Side-chain changes in a minibinder against a GIY-YIG domain-containing protein

The target was a GIY-YIG domain-containing protein from Alphaproteobacteria.

Target sequence: MVSKSERKAAVAAWQEVPKAAGVYALRCAASGEVWVGSAPDLATIENRVLFTLRQGGNPHRSLQAAWDAHGADGVVFERLEELDPETPGVARARALKDMAARWRERLSAVAI

Starting minibinder sequence: HLSEEERAKILGKFKIYVLWVQDYLEKKEEEERTEEEKRLFESIEEKFGKGDGFLEFFKMSLEEQAKIMSEFLSDKKNRELFERIVEKIKSQ

Here is the predicted structure of the unmutated complex.
Amino acid sequence: MVSKSERKAAVAAWQEVPKAAGVYALRCAASGEVWVGSAPDLATIENRVLFTLRQGGNPHRSLQAAWDAHGADGVVFERLEELDPETPGVARARALKDMAARWRERLSAVAI
Amino acid sequence: HLSEEERAKILGKFKIYVLWVQDYLEKKEEEERTEEEKRLFESIEEKFGKGDGFLEFFKMSLEEQAKIMSEFLSDKKNRELFERIVEKIKSQ
């Protein structure tokens, strides 16, 4: 039997899993449309975007329309670039905005 | 007096709006947030969870969700700012 202290340490280690901040895209192969956004936690934003699309309540109308037309198989989430984890906390939001702007220009993407 | 079905519909919309507003506020630098926005963001995180915490909220019963939502909306200043941000998002 795993000790009580070992169980507590395992739980603490799991709860401390680092968040990956960065820039992401959704792509619709059928239309060629690309949407680019940023988030302080890419795993959270992936879950939130897909959840709102499944509910029909994503606020970005062109993205929701592409999802409605093509479904989960036709609109794909992709991580584009992770923010350097050493980026100071006060600079992170600005760095994410700049990174997303560069990717939007590169990919001719709609901002989300 | 609203039926249970009507209340569930309204709850469903407001749950989605919370996700919109949470994303909107998370994108801002902390220095860019007004004091009212900071207070609203703190309330959202407290009531609905940080990060993936919304997944646990959506698993609760509708009765529990409605109670938490009512508590969240009971703060007039937070409610008014929340609604203003929702309308801004709708108008994009």

All structures and binding outcomes described here were predicted by computation, and none was measured in an experiment.

The first candidate combined the binder mutations D23S, L55E and N78M, and its predicted interface was far less stable than that of the starting design, which served as the template until improved upon. In the template, the binder's Leu55, on helix 3, lay against target Phe51, while its Asp23 grazed target Ile45 and Arg48 and its Asn78 had no lasting partner. The candidate could not be placed reliably on the target. Putting a carboxylate beside an aromatic ring was a plausible cause, but the mutations were not tested separately.

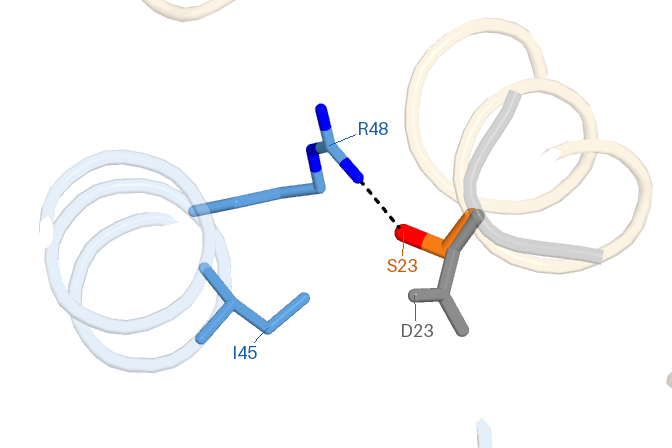
The binder mutation D23S is shown near target Ile45 and Arg48, with the old side chain in gray, the new one in orange and the target's residues in blue. Dashes in these pictures mark polar contacts in a single prediction; some don't hold up in repeat predictions, and the text doesn't count them.

The next candidate carried E26D, K27R and F58E, and the prediction read as a probable loss in affinity. Each position kept its partner: binder Asp26 formed the salt bridge to target Arg48, Arg27 retained the hydrogen bond to the backbone of target Ile112, and Glu58 still rested on target Phe51. Nearby, the binder's Lys15 and Ile16 reached Phe51, but its Gln22 and Phe54 came away from Arg48 and its Asp52 lost a hydrogen bond to target Asn47. Either this rearrangement or the new charge against Phe51 may have been responsible.

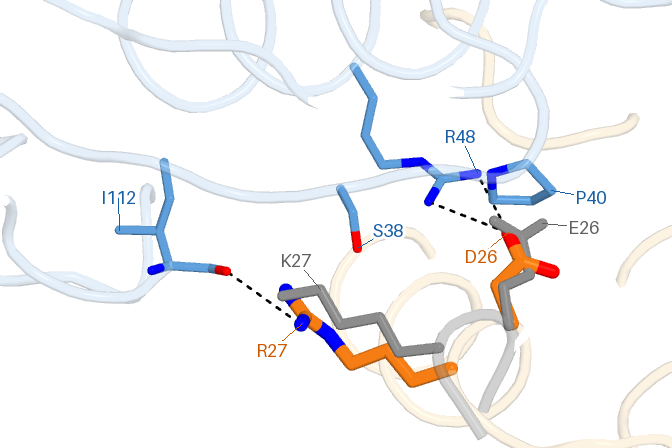
The binder mutations K27R and E26D are shown with target Ser38, Pro40, Arg48 and Ile112.

After D23T alone, the binder showed about the same predicted affinity as the template. The aspartate on helix 1 had only skirted target Ile45 and Arg48, whereas the threonine made a hydrogen bond to Arg48. Elsewhere, a backbone hydrogen bond between binder Lys90 and target Arg61 disappeared. Gaining a polar contact while giving up a negative charge near an arginine may have been an even exchange, and the template was left unchanged.

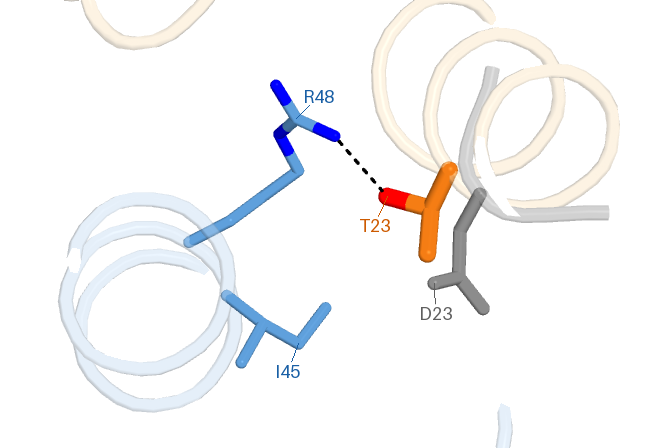
The binder mutation D23T is shown beside target Ile45 and Arg48.

With G51S, predicted binding suffered severely. The binder's Gly51 sat in the loop before helix 3, in slight contact with target Thr44 and Arg48, and the serine variant had no dependable bound arrangement. Glycine fits tight spaces and adopts backbone angles that are costly for other residues, so even a small side chain may have crowded the interface or distorted the loop.

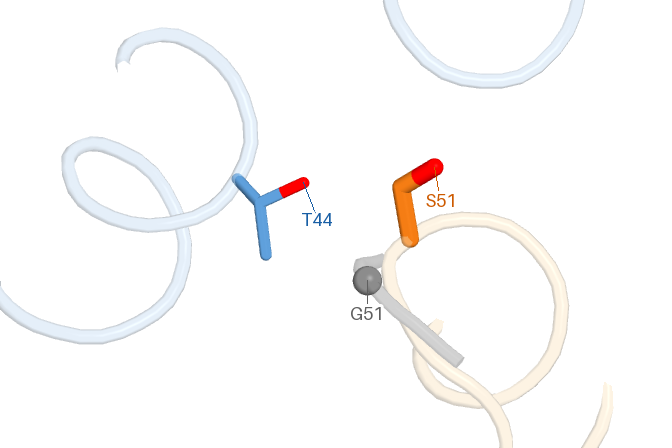
The binder mutation G51S is shown next to target Thr44.

The mutation K90Y sharply lowered the computed affinity. Near the end of the binder's helix 5, Lys90 had shared a backbone hydrogen bond with target Arg61, which the tyrosine hardly reached. The same bond had vanished with D23T at no evident cost, so the contacts did not explain a loss of this size.

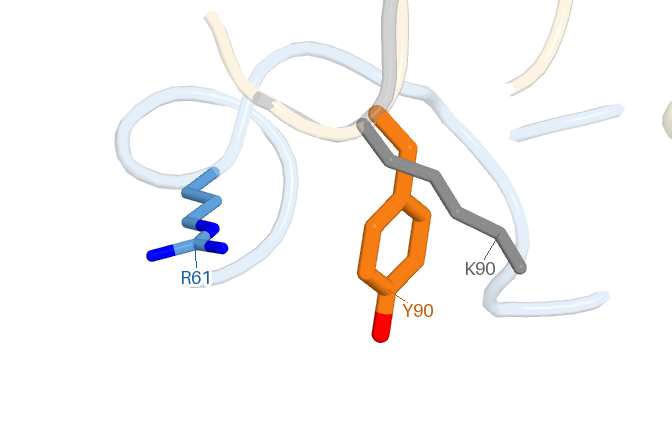
The binder mutation K90Y is shown with target Arg61.

Carrying I16H, the binder was expected to attach much less firmly. Its Ile16, on helix 1, had fitted against target Gln55 and Gly57, and with histidine there no trustworthy complex emerged. A branched aliphatic side chain can nestle against the backbone that a glycine leaves exposed, and the flat, more polar imidazole probably could not reproduce that fit.

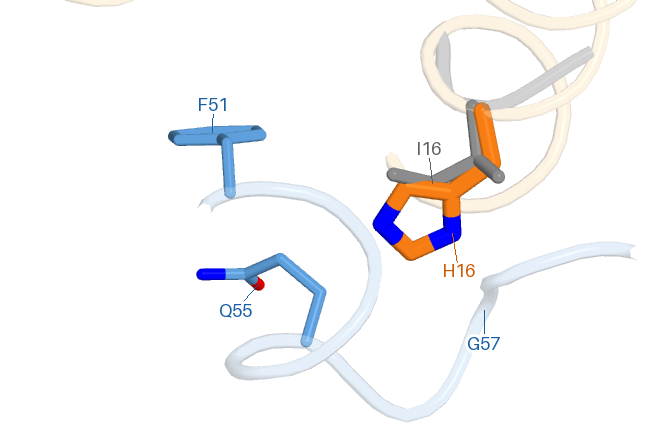
The binder mutation I16H is shown with target Phe51, Gln55 and Gly57, with the variant superimposed on the earlier design's pose.

After L19D, D52A and F54Y together, the modelled interface was far less stable. Binder Leu19 had covered target Arg48, Phe51 and Thr52, binder Phe54 had lain against target Asn47, Arg48 and Phe51, and binder Asp52 had formed hydrogen bonds to target Thr44 and Asn47. The candidate's position on the target was too uncertain for new contacts to be read. A charge in a nonpolar patch, the removal of hydrogen bonds and an added hydroxyl could each have contributed.

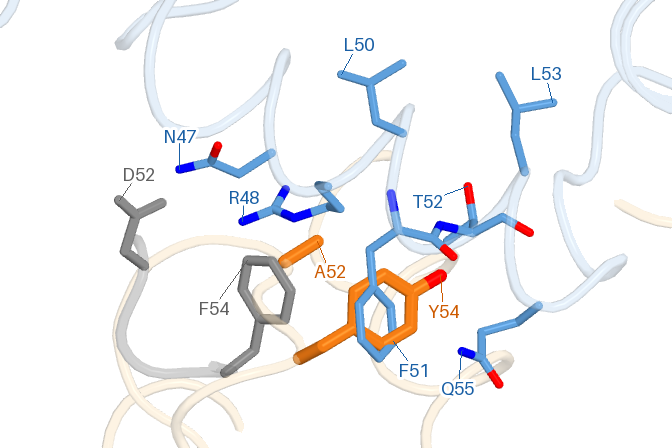
The binder mutations F54Y and D52A are shown on the earlier design's pose, among target residues including Asn47, Arg48, Phe51 and Thr52.

For K15L, the prediction pointed to a gain in affinity. The binder's Lys15 had made no consistent contact, but the leucine settled against target Phe51, and its neighbour Ile16 extended onto target Phe51 and Thr52. The gain came although binder Ile89 left target Pro59 and the bond between binder Lys90 and target Arg61 was lost. Fuller nonpolar cover of the Phe51 ring apparently outweighed these helix 5 contacts, and this candidate became the template.

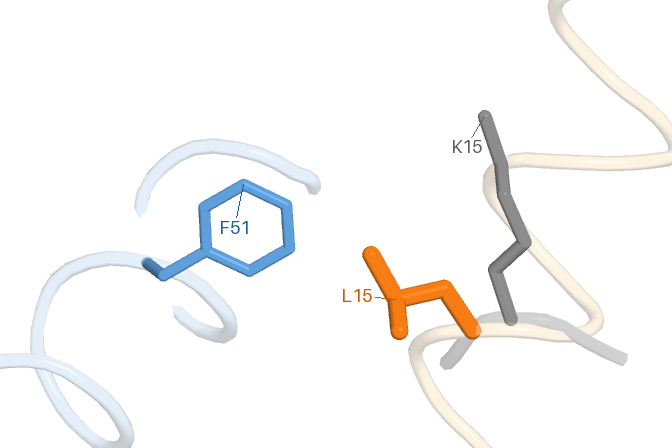
The binder mutation K15L is shown beside target Phe51.

After L15Y at the same position, the binder showed a loss in predicted affinity relative to the new template. The tyrosine did not maintain the leucine's contact with target Phe51. Binder Phe58 reached target Gln55 and binder Ile89 returned to target Pro59, but these did not make up the difference. The site seemed to suit a compact aliphatic side chain better than either lysine or a large ring with a hydroxyl, and Leu15 was kept.

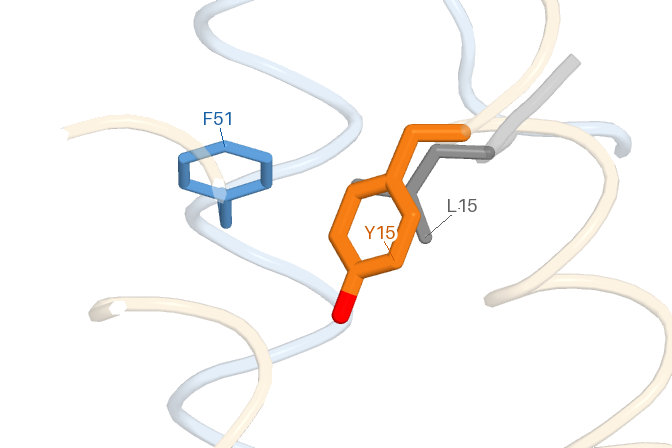
The binder mutation L15Y is shown with target Phe51.

In the case of Q22W, modelled binding suffered greatly. The binder's Gln22 had lain along target Arg48, whereas the tryptophan made only glancing contact with it. An indole can stack favorably on arginine, but only with suitable geometry, and here it may have been too bulky for a space shared with binder Leu19 and Glu26.

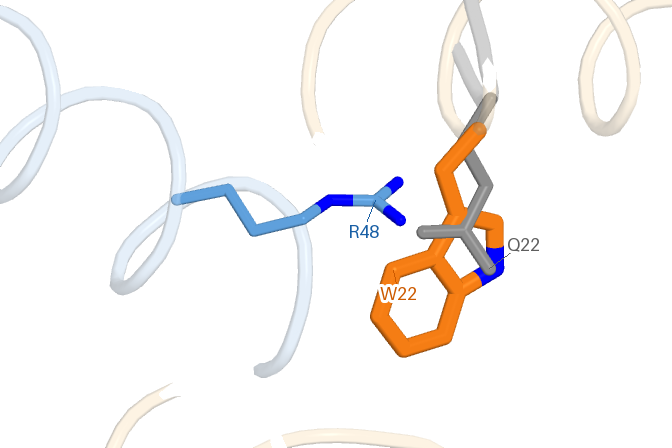
The binder mutation Q22W is shown next to target Arg48.

The mutation K27I lowered the predicted affinity by a large margin. Binder Lys27 had donated a hydrogen bond to the backbone of Ile112, the last residue of the target chain, and the isoleucine found no stable partner. A branched nonpolar residue may have been poorly suited to a position facing polar backbone groups, although the lost bond alone need not have accounted for the decline.

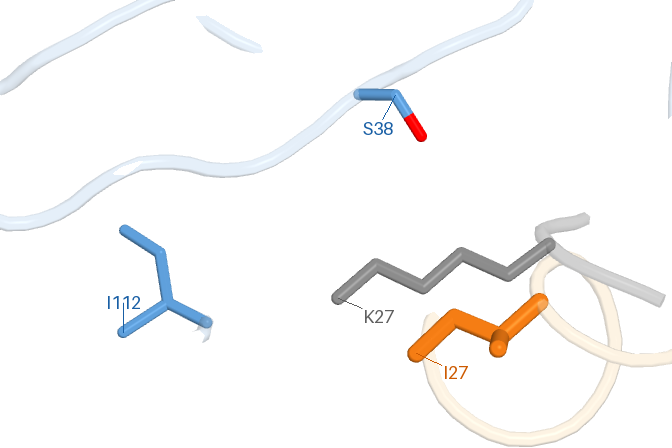
The binder mutation K27I is shown with target Ser38 and Ile112.

Carrying D23T, K27N and D52N, the binder was predicted to attach more firmly. Its Thr23 again formed a hydrogen bond to target Arg48. Its Asn27 gave up the bond to target Ile112, which was thus dispensable in this setting, and lay at the edge of target Ser38, Ala39 and Pro40. Its Asn52 kept the aspartate's hydrogen bond to target Asn47 and also rested against that residue, perhaps because a neutral amide is easier to bury than a carboxylate. D23T had been neutral on the starting design and the other mutations were never isolated, so the gain belonged to the set. All three were carried into the template.

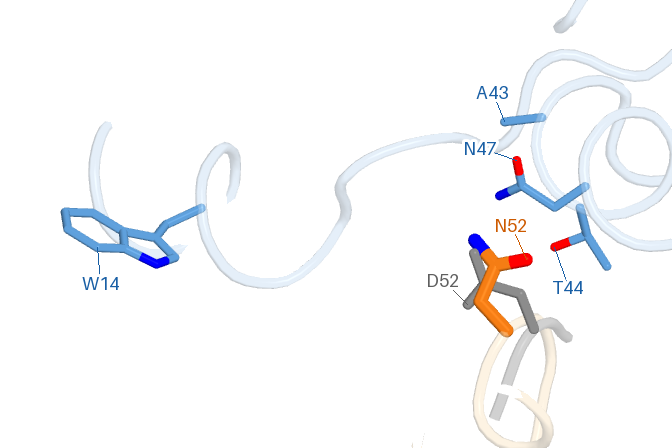
The binder mutation D52N is shown among target Trp14, Ala43, Thr44 and Asn47.

After K50P, the computed interface was more stable. Lys50, in the binder loop preceding helix 3, had not engaged the target in any sustained way, whereas the proline sat against target Val11 and Trp14. Proline rings pair well with aromatic side chains and restrict the backbone, so the mutation may have both added nonpolar contact and steadied the loop. Binder Lys47 also came close to the similarly charged target Arg7. This candidate became the template.

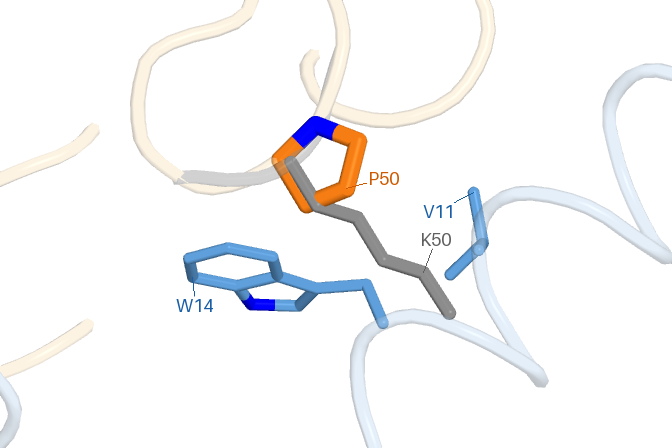
The binder mutation K50P is shown with target Val11 and Trp14, with the old binder superimposed on the new pose.

For K47R, the prediction suggested no real difference in affinity. The lysine on the binder's helix 2 had held its positive charge near target Arg7, and the arginine only brushed that residue. Because the mutation preserved the charge and added no favorable contact, it probably changed little, and the template retained Lys47.

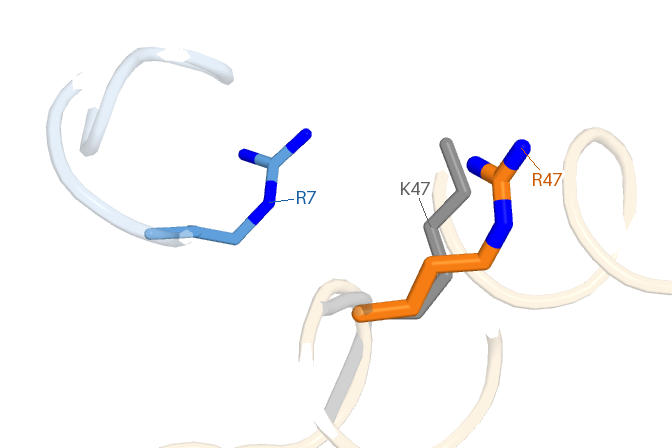
The binder mutation K47R is shown beside target Arg7.

After W20Y, E26I and N27L, the binder showed a large loss in predicted affinity, and no credible bound position was found. In the template, binder Trp20 had lain on target Pro59 and donated a hydrogen bond to the backbone of target Gly57. Binder Glu26 had formed the salt bridge with target Arg48, and binder Asn27 had by then acquired a hydrogen bond to the backbone of target Ser38. The isoleucine and leucine side chains could supply neither polar interaction, and tyrosine places its donor differently from tryptophan, so any of the three may have been costly.

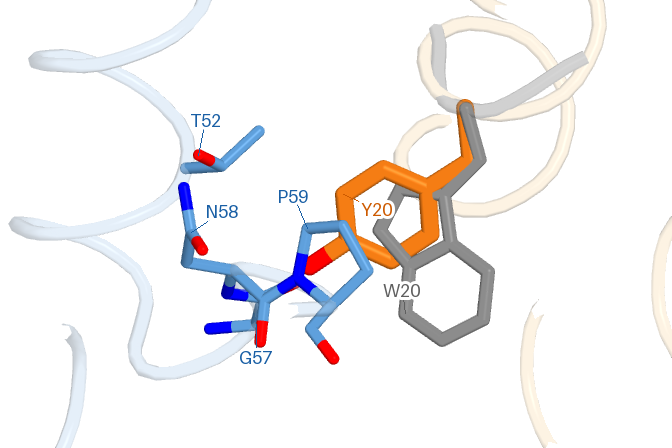
The binder mutation W20Y is shown on the earlier design's pose, with target Thr52, Gly57, Asn58 and Pro59.

With W20E alone, predicted binding suffered heavily, and the binder's placement was again unresolved. The indole of its Trp20 had offered both a broad face for target Pro59 and an NH group for the backbone of target Gly57. Glutamate provides neither, which suggested that this pairing with the target loop was an important anchor.

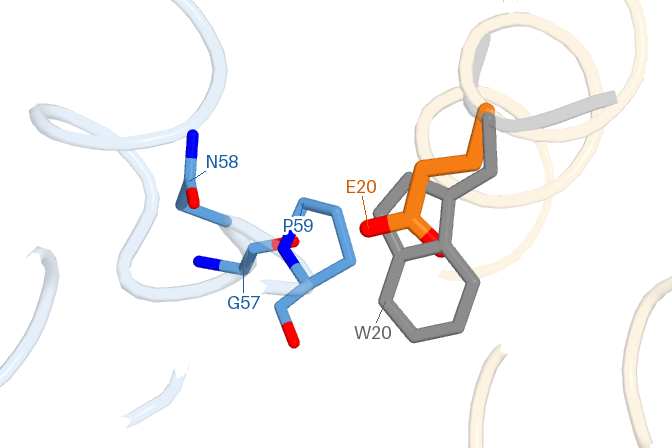
The binder mutation W20E is shown on the earlier design's pose, with target Gly57, Asn58 and Pro59.

The mutation E46Y left the computed affinity essentially unchanged. Glu46, on the binder's helix 2, had been at the fringe of target Lys4, Arg7 and Val11. The tyrosine leaned on target Lys8 and Val11 and shared a backbone hydrogen bond with Arg7. These additional contacts brought no clear benefit, possibly because they lay at the rim of the interface, and the mutation was not retained.

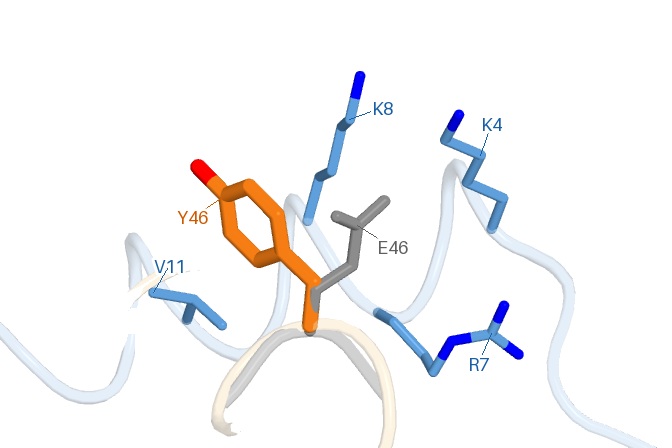
The binder mutation E46Y is shown with target Lys4, Arg7, Lys8 and Val11.

Carrying T34S, K47R and F58A, the binder was expected to attach about as firmly as the template. Its residue 34 had no regular target contact before or after, and its Arg47 again only skimmed target Arg7. Binder Ala58 lost the phenylalanine's contact with target Phe51, while binder Glu29 gained a salt bridge to target Arg94. Either Phe58 contributed little or other changes offset its removal, and the template stayed as it was.

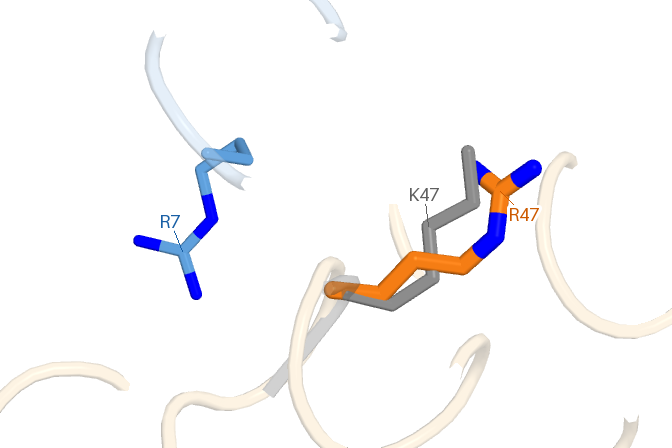
The binder mutation K47R is shown in this candidate with target Arg7.

The best design overall was therefore the template carrying K15L, D23T, K27N, K50P and D52N. Its predicted binding was far better than that of the starting design, and its interface was modelled with confidence.

Final minibinder sequence: HLSEEERAKILGKFLIYVLWVQTYLENKEEEERTEEEKRLFESIEEKFGPGNGFLEFFKMSLEEQAKIMSEFLSDKKNRELFERIVEKIKSQ

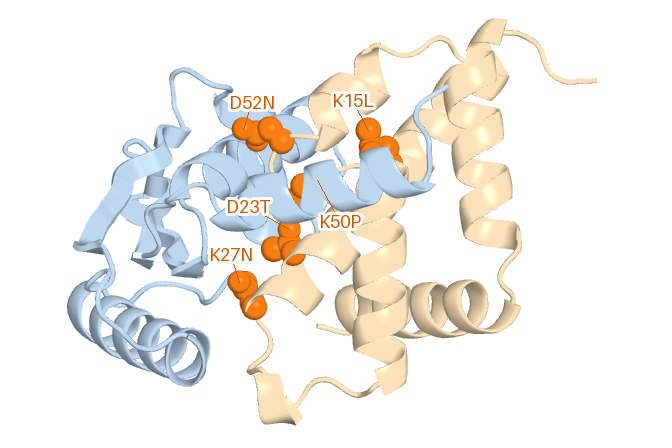
The whole final complex is shown with the target in pale blue, the binder in pale orange and the side chains that differ from the starting design as orange spheres.

Taken together, the predictions favored a binder that enclosed target Phe51 in nonpolar side chains and met target Arg48 with polar ones. The binder's Leu15, Ile16, Leu19 and Phe54 surrounded Phe51, along with Phe58, which appeared more expendable. Its Gln22 and Thr23 formed hydrogen bonds to Arg48, and its Glu26 supplied the opposite charge. On one side of this centre, the predictions favored tryptophan at binder position 20 against target Gly57 and Pro59. On the other, they favored a binder loop with proline at 50 against target Val11 and Trp14, followed by glycine at 51. Asparagines at binder positions 27 and 52 served target Ser38 and Asn47, although their benefit was seen only jointly with Thr23.

The single mutations that the predictions disfavored were rings at binder positions 15, 16, 22 and 90, glutamate at 20, isoleucine at 27 and serine at 51. Acidic residues facing target Phe51, at binder positions 19, 55 or 58, also appeared best avoided, though that evidence came only from combined mutations. The changes tried at binder positions 46 and 47 made little difference, and the single mutations that raised predicted affinity each replaced an unengaged lysine with a compact nonpolar residue beside an aromatic side chain of the target.